# Nanobody variants against a *Brevibacillus* DUF1934 domain-containing protein

Target sequence: MQNVTIQLVITHTADRQTERTELRYPGRAANRENGWYFSYTEQVEGIGEVGTILKIALSEVTLLRQGKLQMKQVFAKGKSSECHYVSPHGRFRMETYTRMLRIEREEERPAAIRTQYQLWLDGQYLGEYELDVRIDWE

Starting nanobody, numbered sequentially along the chain: QVQLVESGGGLVQAGGSLRLSCAASGSTRVIVIMGWYRQAPGKERELVAAILTVNDRTYYADSVKGRFTISRDNAKNTVYLQMNSLKPEDTAVYYCAAGGNLYYFDYWGQGTQVTVSS

Folding the sequences together gives this model.
């Protein structure tokens, strides 16, 4: 396994207003038969440490959180995915529809992801989202 | 940008009640969740209650269920925390928080002190 730095930017747009969340974590990378796996620990205010796996396959990206926050988002162009988002304070059904997914590779290793998606919570539309991930190989 | 301003904290006897208010201003259309956190001295900040702006679904910490009620006034972009049957262990700084995603609260108020005497 190899050390990396993982930078994430989440952009949310609703009613022409925009919010941006920027995150940066040290992580570890592993190549497996089905793609590259990146593991890191998130610090979530008020909840604490959350173990996270980002899987990058050929045309699909999976974001998995485990522990005090539990969720699984699958991004694949033109596809919907559904999960139960579970937190210490509640559970709800989350749906993700992927409008666009681009995976950039350098020297056969993932370097960046951009995905644009729509999100629903318990059937209520939350708006347009973009996830940008940059992987800094050390 | 979103600004959050809390009010309503103070000193109260055990068994008493307080109502906290949090007014949001700025880019409030991106907010999908609002909540109240608290932090007692020497402890980590913890989520007390949360409310979804799209359907008013609410969430409570086990320690406050049945005693605290979160609500909001959509027209005024204001969220409330009604705190009943207060206990000394509820003593903390209470923070209003808001976020545009379900995982991170990017906007925080300054905090308001609640002190419950025995």
């Amino acid at each position: 396994m190899q050390n990396v730095t993982i930078q994430l930017v989440i952009t949310h747009t609703a009613d022409r207003q925009t919010e941006r969340t920027e995150l940066r974590y040290p992580g570890r990378a592993a190549n497996r038969e089905n793609g590259w796996y990146f593991s890191y620990t998130e610090q979530v205010e008020g909840i604490g440490e959350v173990g996270t796996i980002l899987k990058i396959a050929l045309s699909e990206v999976t974001l998995l959180r485990q522990g005090k926050l539990q969720m699984k988002q699958v991004f694949a162009k033109g596809k919907s995915s559904e999960c139960h988002y579970v937190s210490p304070h509640g559970r709800f059904r989350m749906e993700t529809y992927t409008r666009m997914l681009r995976i950039e590779r350098e020297e056969e290793r993932p370097a960046a992801i951009r995905t644009q998606y729509q999100l629903w919570l318990d059937g209520q539309y939350l708006g347009e989202y973009e996830l940008d991930v940059r992987i800094d190989w050390e | 940008q979103v600004q959050l301003v809390e009010s309503g904290g103070g000193l109260v006897q055990a068994g008493g009640s307080l109502r906290l208010s949090c007014a949001a201003s700025g880019s409030t259309r991106v907010i999908v969740i609002m909540g109240w956190y608290r932090q007692a001295p020497g402890k980590e900040r913890e989520l007390v209650a949360a409310i979804l702006t799209v359907n008013d679904r609410t969430y409570y910490a086990d320690s406050v269920k049945g005693r605290f009620t979160i609500s909001r006034d959509n027209a005024k972009n204001t969220v409330y925390l009604q705190m009943n049957s207060l206990k000394p262990e509820d003593t903390a700084v209470y923070y209003c928080a808001a976020g545009g995603n379900l995982y991170y609260f990017d906007y925080w108020g300054q905090g308001t002190q609640v002190t419950v005497s025995s």

All structures and mutational effects described here were computed, and none was measured experimentally.

## Variant 1

Ser27→Lys and Thr28→Ile in CDR1, with Gly100→Tyr in CDR3, gave a predicted loss against the starting design, which remained the reference. Tyr100 added contacts around target Ile10 and Thr21 but lost glycine's backbone hydrogen bond to target Glu19. Lys27 gained a hydrogen bond to target Thr18, while binder Asp106 stopped packing against target Thr21. The bulky ring may have disturbed a closely fitted loop.

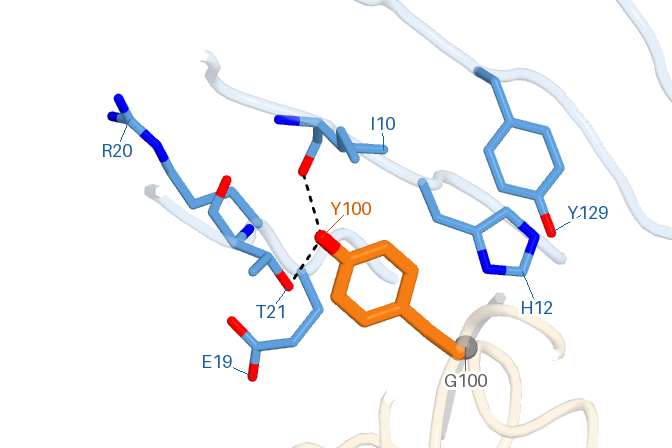
Gly100→Tyr near target Ile10, His12, Glu19 and Thr21, with the old side chain gray, the new one orange and target residues blue. The close-ups each come from a single predicted structure, whose polar contacts are dashed; the discussion ignores those that don't recur across predictions.

## Variant 2

With Leu52→Gly in CDR2 and Tyr104→Phe in CDR3, the nanobody was expected to be a weaker binder. It could not be placed reliably, leaving its contacts uncertain. Tyr104 had rested on target Thr21 and Leu23 and hydrogen-bonded to Glu42, a bond that phenylalanine cannot make. Leu52 had only grazed target Leu121.

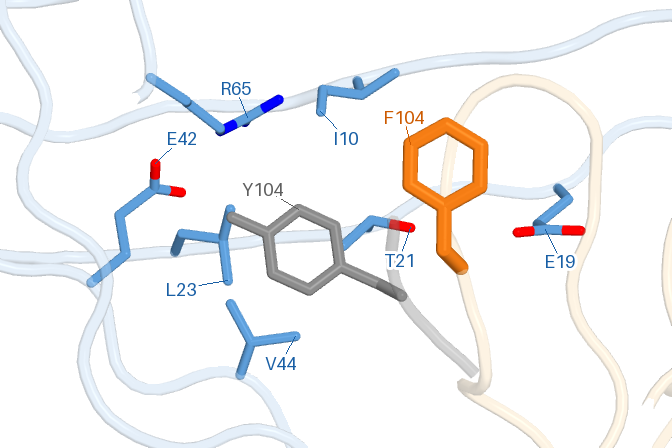
Tyr104→Phe, overlaid on the reference pose, near target Thr21, Leu23 and Glu42.

## Variant 3

A large predicted loss followed Gly26→Phe in CDR1 and Arg57→Phe in CDR2, and no dependable pose emerged. Gly26 had been peripheral, whereas Arg57 had packed against target Phe92, hydrogen-bonded to the Arg91 backbone and formed a salt bridge with Asp122. Phenylalanine offers neither polar interaction, which may have contributed.

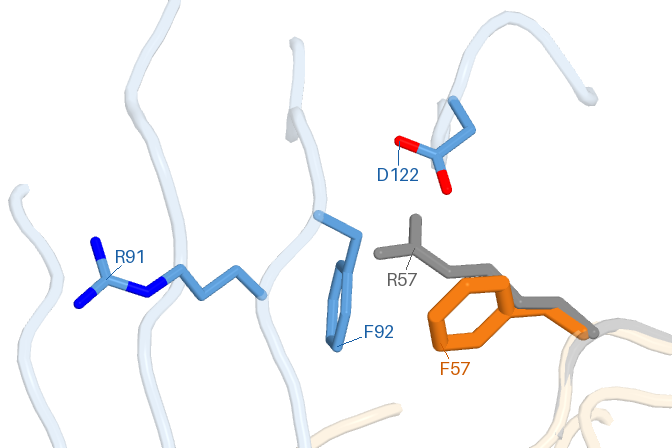
Arg57→Phe, overlaid on the reference pose, near target Arg91, Phe92 and Asp122.

## Variant 4

Asn55→Leu in CDR2 and Tyr104→Pro were expected to make a much weaker binder, again with an uncertain pose. Asn55 had made little contact with the target. Proline removed the ring and hydroxyl that had engaged target Leu23 and Glu42, and probably constrained the CDR3 backbone.

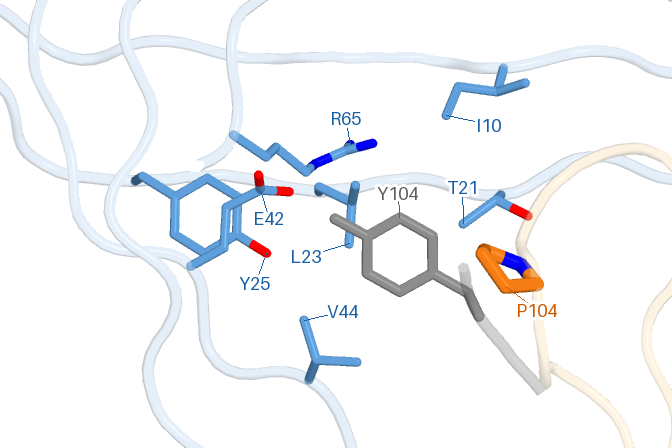
Tyr104→Pro, overlaid on the reference pose, near target Thr21, Leu23 and Glu42.

## Variant 5

Combining Arg57→Trp with Tyr104→Met produced a large predicted loss. The binding mode was unresolved, but tryptophan cannot form a salt bridge with target Asp122, and methionine lacks the hydroxyl that bonded to target Glu42. Either change could have been responsible.

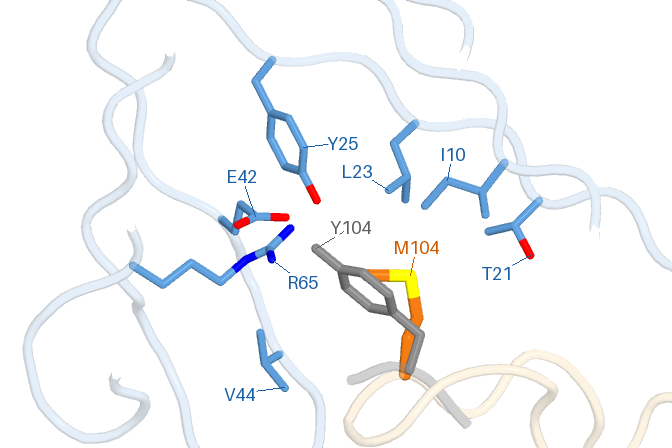
Tyr104→Met near target Thr21, Leu23, Glu42 and Arg65.

## Variant 6

Tyr59→Thr in CDR2 and Leu102→Pro in CDR3 yielded a predicted gain, and this variant became the reference. Pro102 kept leucine's contacts with target Tyr85 and Leu121, including the backbone hydrogen bond to Tyr85, and also reached Leu119 and Leu126. Its compact, rigid ring plausibly suited this hydrophobic patch. Thr59 exchanged packing against target Gly90 and Phe92 for a hydrogen bond to the His89 backbone.

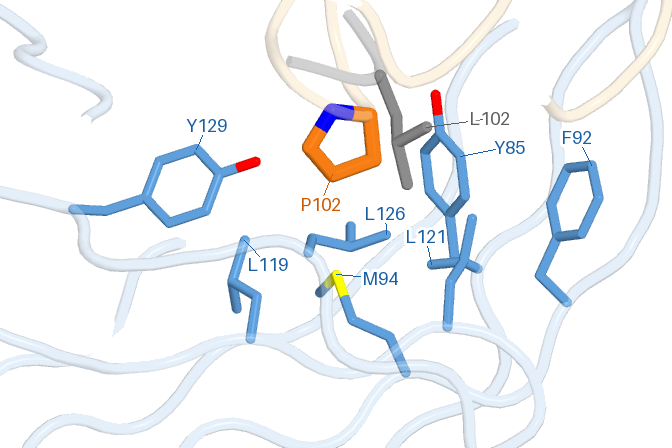
Leu102→Pro among target Tyr85, Leu119, Leu121 and Leu126.

## Variant 7

Arg29→Asp in CDR1, paired with Leu52→Val, gave a predicted loss. The salt bridge from Arg29 to target Asp15 was replaced by two neighboring negative charges, which probably repelled each other. The shorter Val52 still touched target Phe92 but no longer reached Leu121.

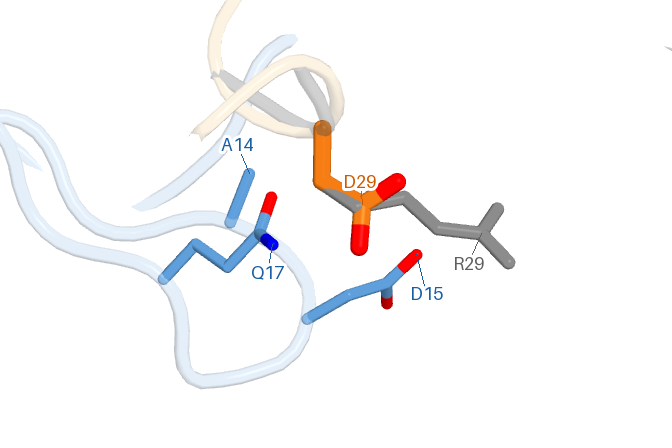
Arg29→Asp beside target Asp15 and Gln17.

## Variant 8

The variant carrying Asn55→Ser, Pro102→Asp and Tyr104→Ile was expected to be a much weaker binder. The nanobody shifted on the target, and Asp102 lost proline's contacts with target Tyr85 and the nearby leucines, a surface likely to disfavor a charge. Ile104 touched target Tyr85 but lacked tyrosine's hydrogen bonds to Glu42 and Arg65. Ser55 remained marginal.

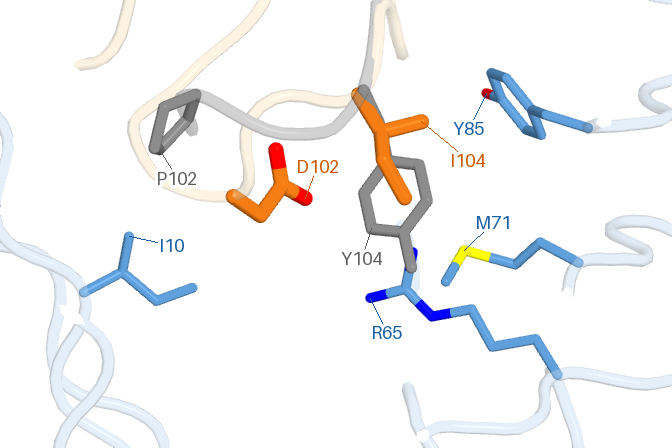
Tyr104→Ile and Pro102→Asp near target Ile10, Arg65 and Tyr85, with the reference overlaid on the new pose.

## Variant 9

Gly100→Asp and Tyr104→Thr resulted in a predicted loss. Asp100 preserved the backbone hydrogen bonds to target His12 and Tyr129. Thr104 retained only target Val44, apparently being too short to reach Leu23, Glu42 or Arg65. Neighboring binder Tyr103 also lost contact with target Gln73 and Met94.

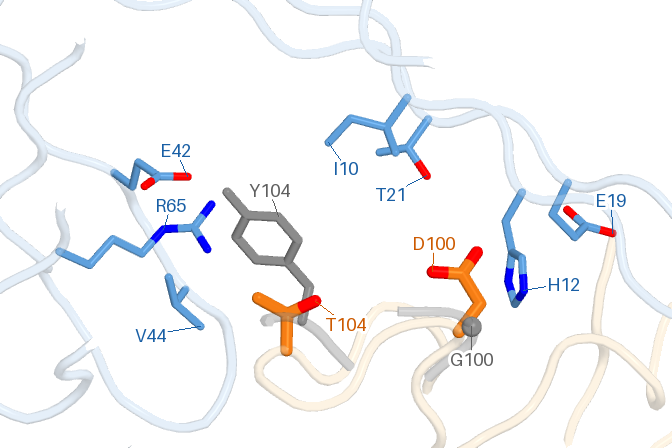
Tyr104→Thr and Gly100→Asp near target His12, Glu42, Val44 and Arg65.

## Variant 10

Leu52→Ile, the reversion Thr59→Tyr and the CDR3 mutation Tyr103→Ile left predicted binding essentially unchanged, so the reference was kept. Ile103 held target Met71 and gained Tyr85, while giving up Arg65, Met94 and a hydrogen bond to Gln73. Tyr59 regained target Phe92 but lost the hydrogen bond to His89, and Ile52 lost target Leu121. These exchanges may have balanced out.

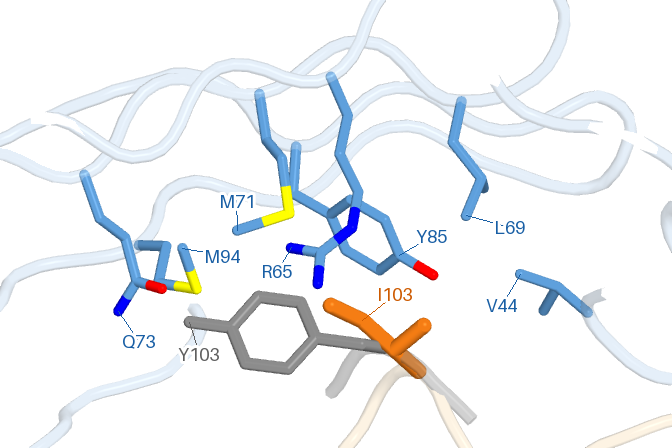
Tyr103→Ile near target Met71, Gln73, Tyr85 and Met94.

## Variant 11

No appreciable change was predicted for Gly26→Arg and Arg57→Tyr together with Asp106→Thr in CDR3, and none was retained. Tyr57 stayed against target Phe92 without arginine's polar bonds, Thr106 gained a hydrogen bond to target Thr21, and Arg26 found no stable partner. The salt bridge to target Asp122 thus appeared dispensable in this combination.

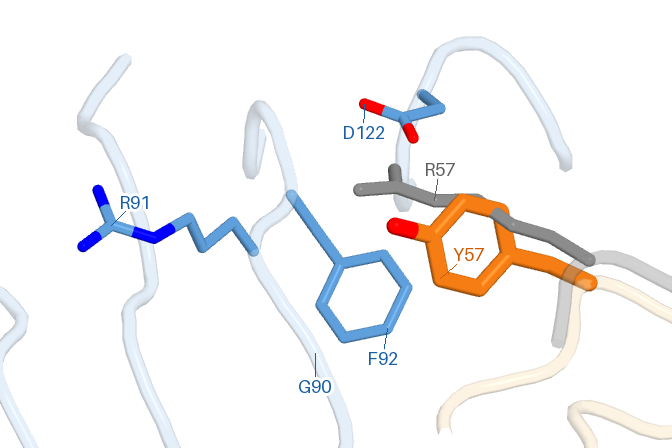
Arg57→Tyr near target Arg91, Phe92 and Asp122.

## Variant 12

The CDR2 mutations Val54→Arg and Arg57→Lys were predicted to be neutral, and the reference stood. Arg54 traded valine's packing against target Leu126 for hydrogen bonds to the backbone of Tyr125 and Leu126. Lys57 kept the salt bridge to target Asp122 but lost Arg91 and Phe92, perhaps offsetting the new bonds.

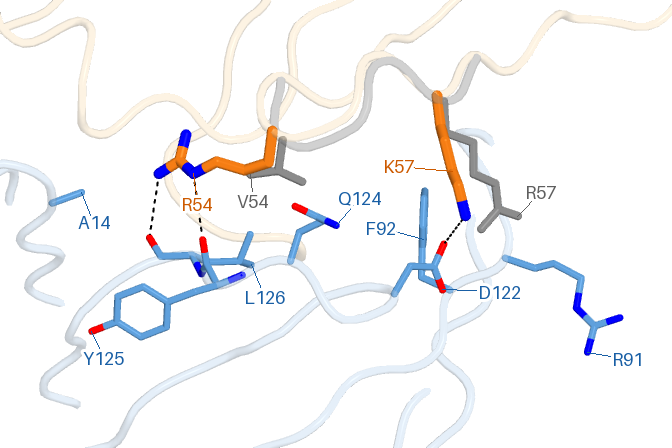
Val54→Arg and Arg57→Lys near target Phe92, Asp122, Tyr125 and Leu126.

## Variant 13

Thr28→Leu, Gly100→Asn and Tyr104→Gly were expected to give a weaker binder. Leu28 and Asn100 maintained the backbone hydrogen bonds of the residues they replaced. Gly104 merely brushed target Val44, so the missing tyrosine contacts with target Leu23, Glu42 and Arg65 were the likeliest cause.

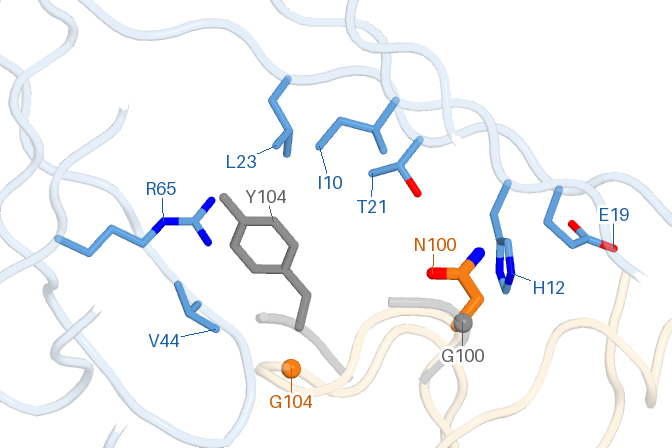
Tyr104→Gly and Gly100→Asn near target His12, Leu23, Val44 and Arg65.

## Variant 14

Arg57→Phe with Asn101→Glu in CDR3 caused a large predicted loss, without a trustworthy pose. Phenylalanine could not preserve the salt bridge to target Asp122, but neither had tyrosine in the neutral variant 11. Asn101 had only grazed target Tyr129, so the known contacts did not explain the size of the loss.

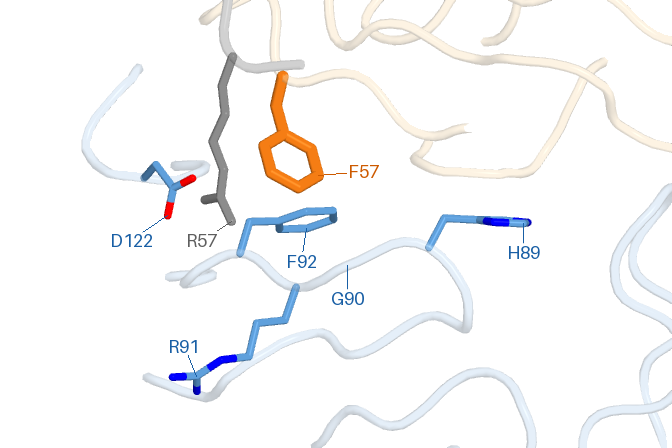
Arg57→Phe near target Arg91, Phe92 and Asp122.

## Variant 15

With Ile33→Leu in CDR1, Asn55→Leu and Asp106→Asn, the nanobody was expected to be a stronger binder and became the reference. Leu55 packed against target Phe92, Leu121 and Gln124, probably covering nonpolar surface that asparagine had left unused. Asn106 hydrogen-bonded to target Thr21 and removed a negative charge near Glu19, while Leu33 kept its contact with target His89. In hindsight, the loss in variant 4 more likely arose from Pro104 than from Leu55.

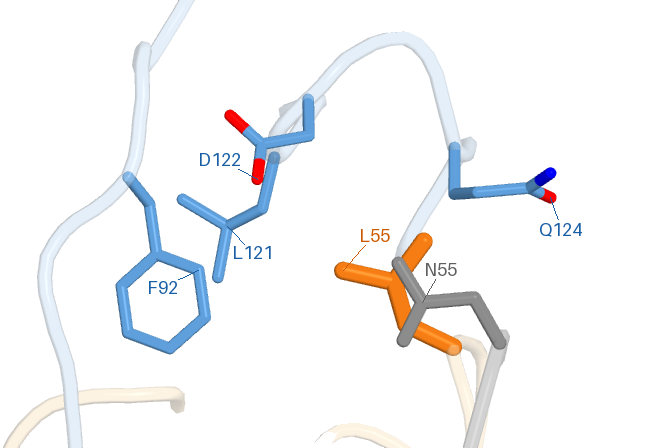
Asn55→Leu near target Phe92, Leu121 and Gln124.

## Variant 16

A predicted loss accompanied Arg29→Ser, Leu33→Ile and Asn106→Ser. Ile33 and Ser106 preserved the contacts with target His89 and Thr21, respectively. Ser29 added a hydrogen bond to target Gln17 but gave up the salt bridge to Asp15. Together with variant 7, this suggested that a positive charge suited position 29.

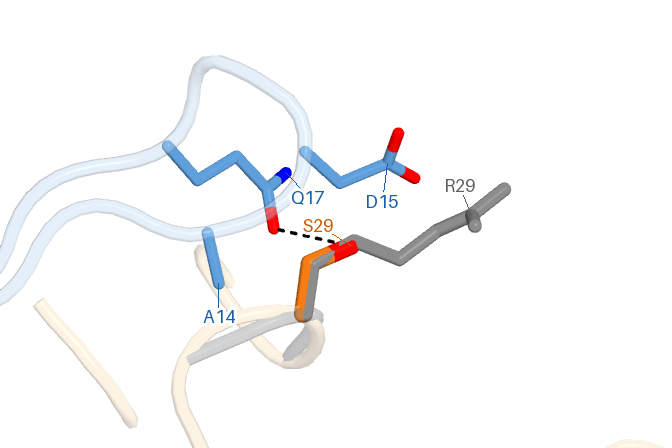
Arg29→Ser beside target Asp15 and Gln17.

## Variant 17

The CDR3 mutations Tyr103→Ile and Phe105→Leu brought a predicted gain and were carried forward. Ile103 kept target Met71 and Tyr85 and exchanged Met94 and the Gln73 hydrogen bond for packing against Arg65 and Leu69. Leu105, like phenylalanine, hardly touched the target, but binder Tyr104 gained target Ile10 and Thr21. The smaller side chains may have let the loop settle better, although Ile103 had brought no net gain with different partners in variant 10.

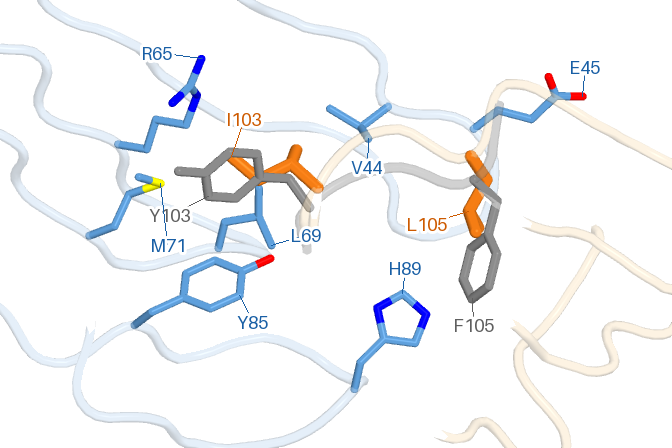
Tyr103→Ile and Phe105→Leu near target Arg65, Leu69, Met71, Tyr85 and His89.

## Variant 18

Leu52→Tyr, Arg57→Ala and Asn106→Tyr led to a large predicted loss. Ala57 still touched target Phe92 but lost the Asp122 salt bridge, and Tyr106 packed against target Glu19 and Thr21 without asparagine's hydrogen bonds to them. Tyr52 added target His89, yet binder Pro102 lost target Leu121. Lost polar bonds and crowding may both have contributed.

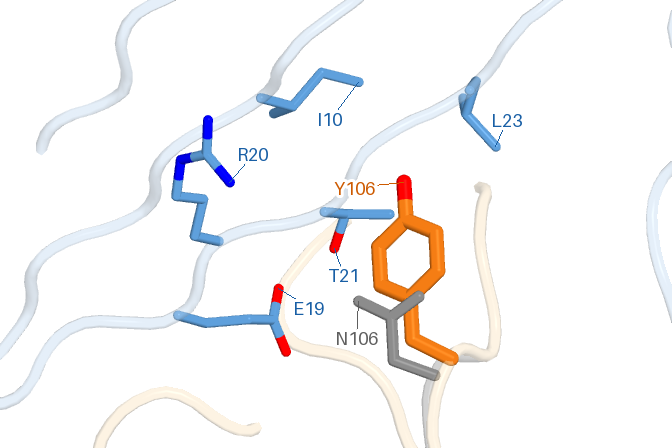
Asn106→Tyr near target Glu19 and Thr21.

## Final design and target preferences

Variant 17 was the best design, with a confidently modelled interface and a large predicted gain over the start. It carried Ile33→Leu, Asn55→Leu, Tyr59→Thr, Leu102→Pro, Tyr103→Ile, Phe105→Leu and Asp106→Asn.

Final sequence: QVQLVESGGGLVQAGGSLRLSCAASGSTRVIVLMGWYRQAPGKERELVAAILTVLDRTTYADSVKGRFTISRDNAKNTVYLQMNSLKPEDTAVYYCAAGGNPIYLNYWGQGTQVTVSS

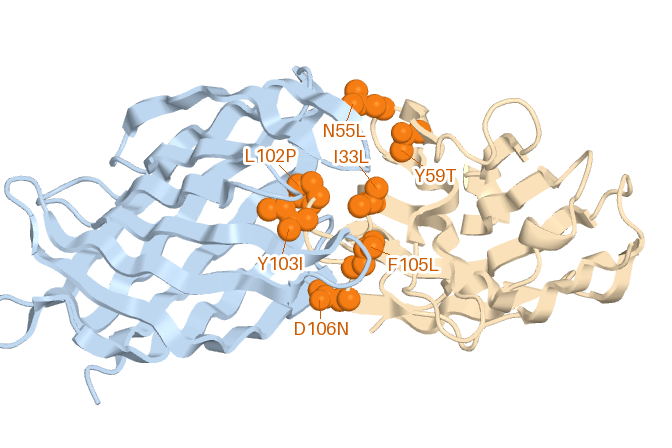
The final complex, with the target pale blue, the nanobody pale orange and mutated side chains as orange spheres.

Because mutations were always combined, preferences at individual positions remain inferences. In CDR3, the predictions favored Gly100, whose backbone bonded to target His12, Glu19 and Tyr129, followed by compact nonpolar residues: Pro102 against the target's leucine patch and Ile103 against Leu69, Met71 and Tyr85. They favored tyrosine at 104, combining packing against target Leu23 and Val44 with hydrogen bonds to Glu42 and Arg65, and a small, neutral polar residue at 106 beside target Glu19 and Thr21.

In CDR1, they favored Arg29 opposite target Asp15, alongside backbone bonds to target His12 and Gln17. In CDR2, they favored leucines at 52 and 55 around target Phe92 and Leu121, and arginine at 57 facing Asp122, although lysine and tyrosine were tolerated there in some combinations.

The changes to avoid, having appeared only in variants with predicted losses, were any replacement of binder Arg29, Gly100 or Tyr104, aspartate at 102, and phenylalanine, tryptophan or alanine at 57.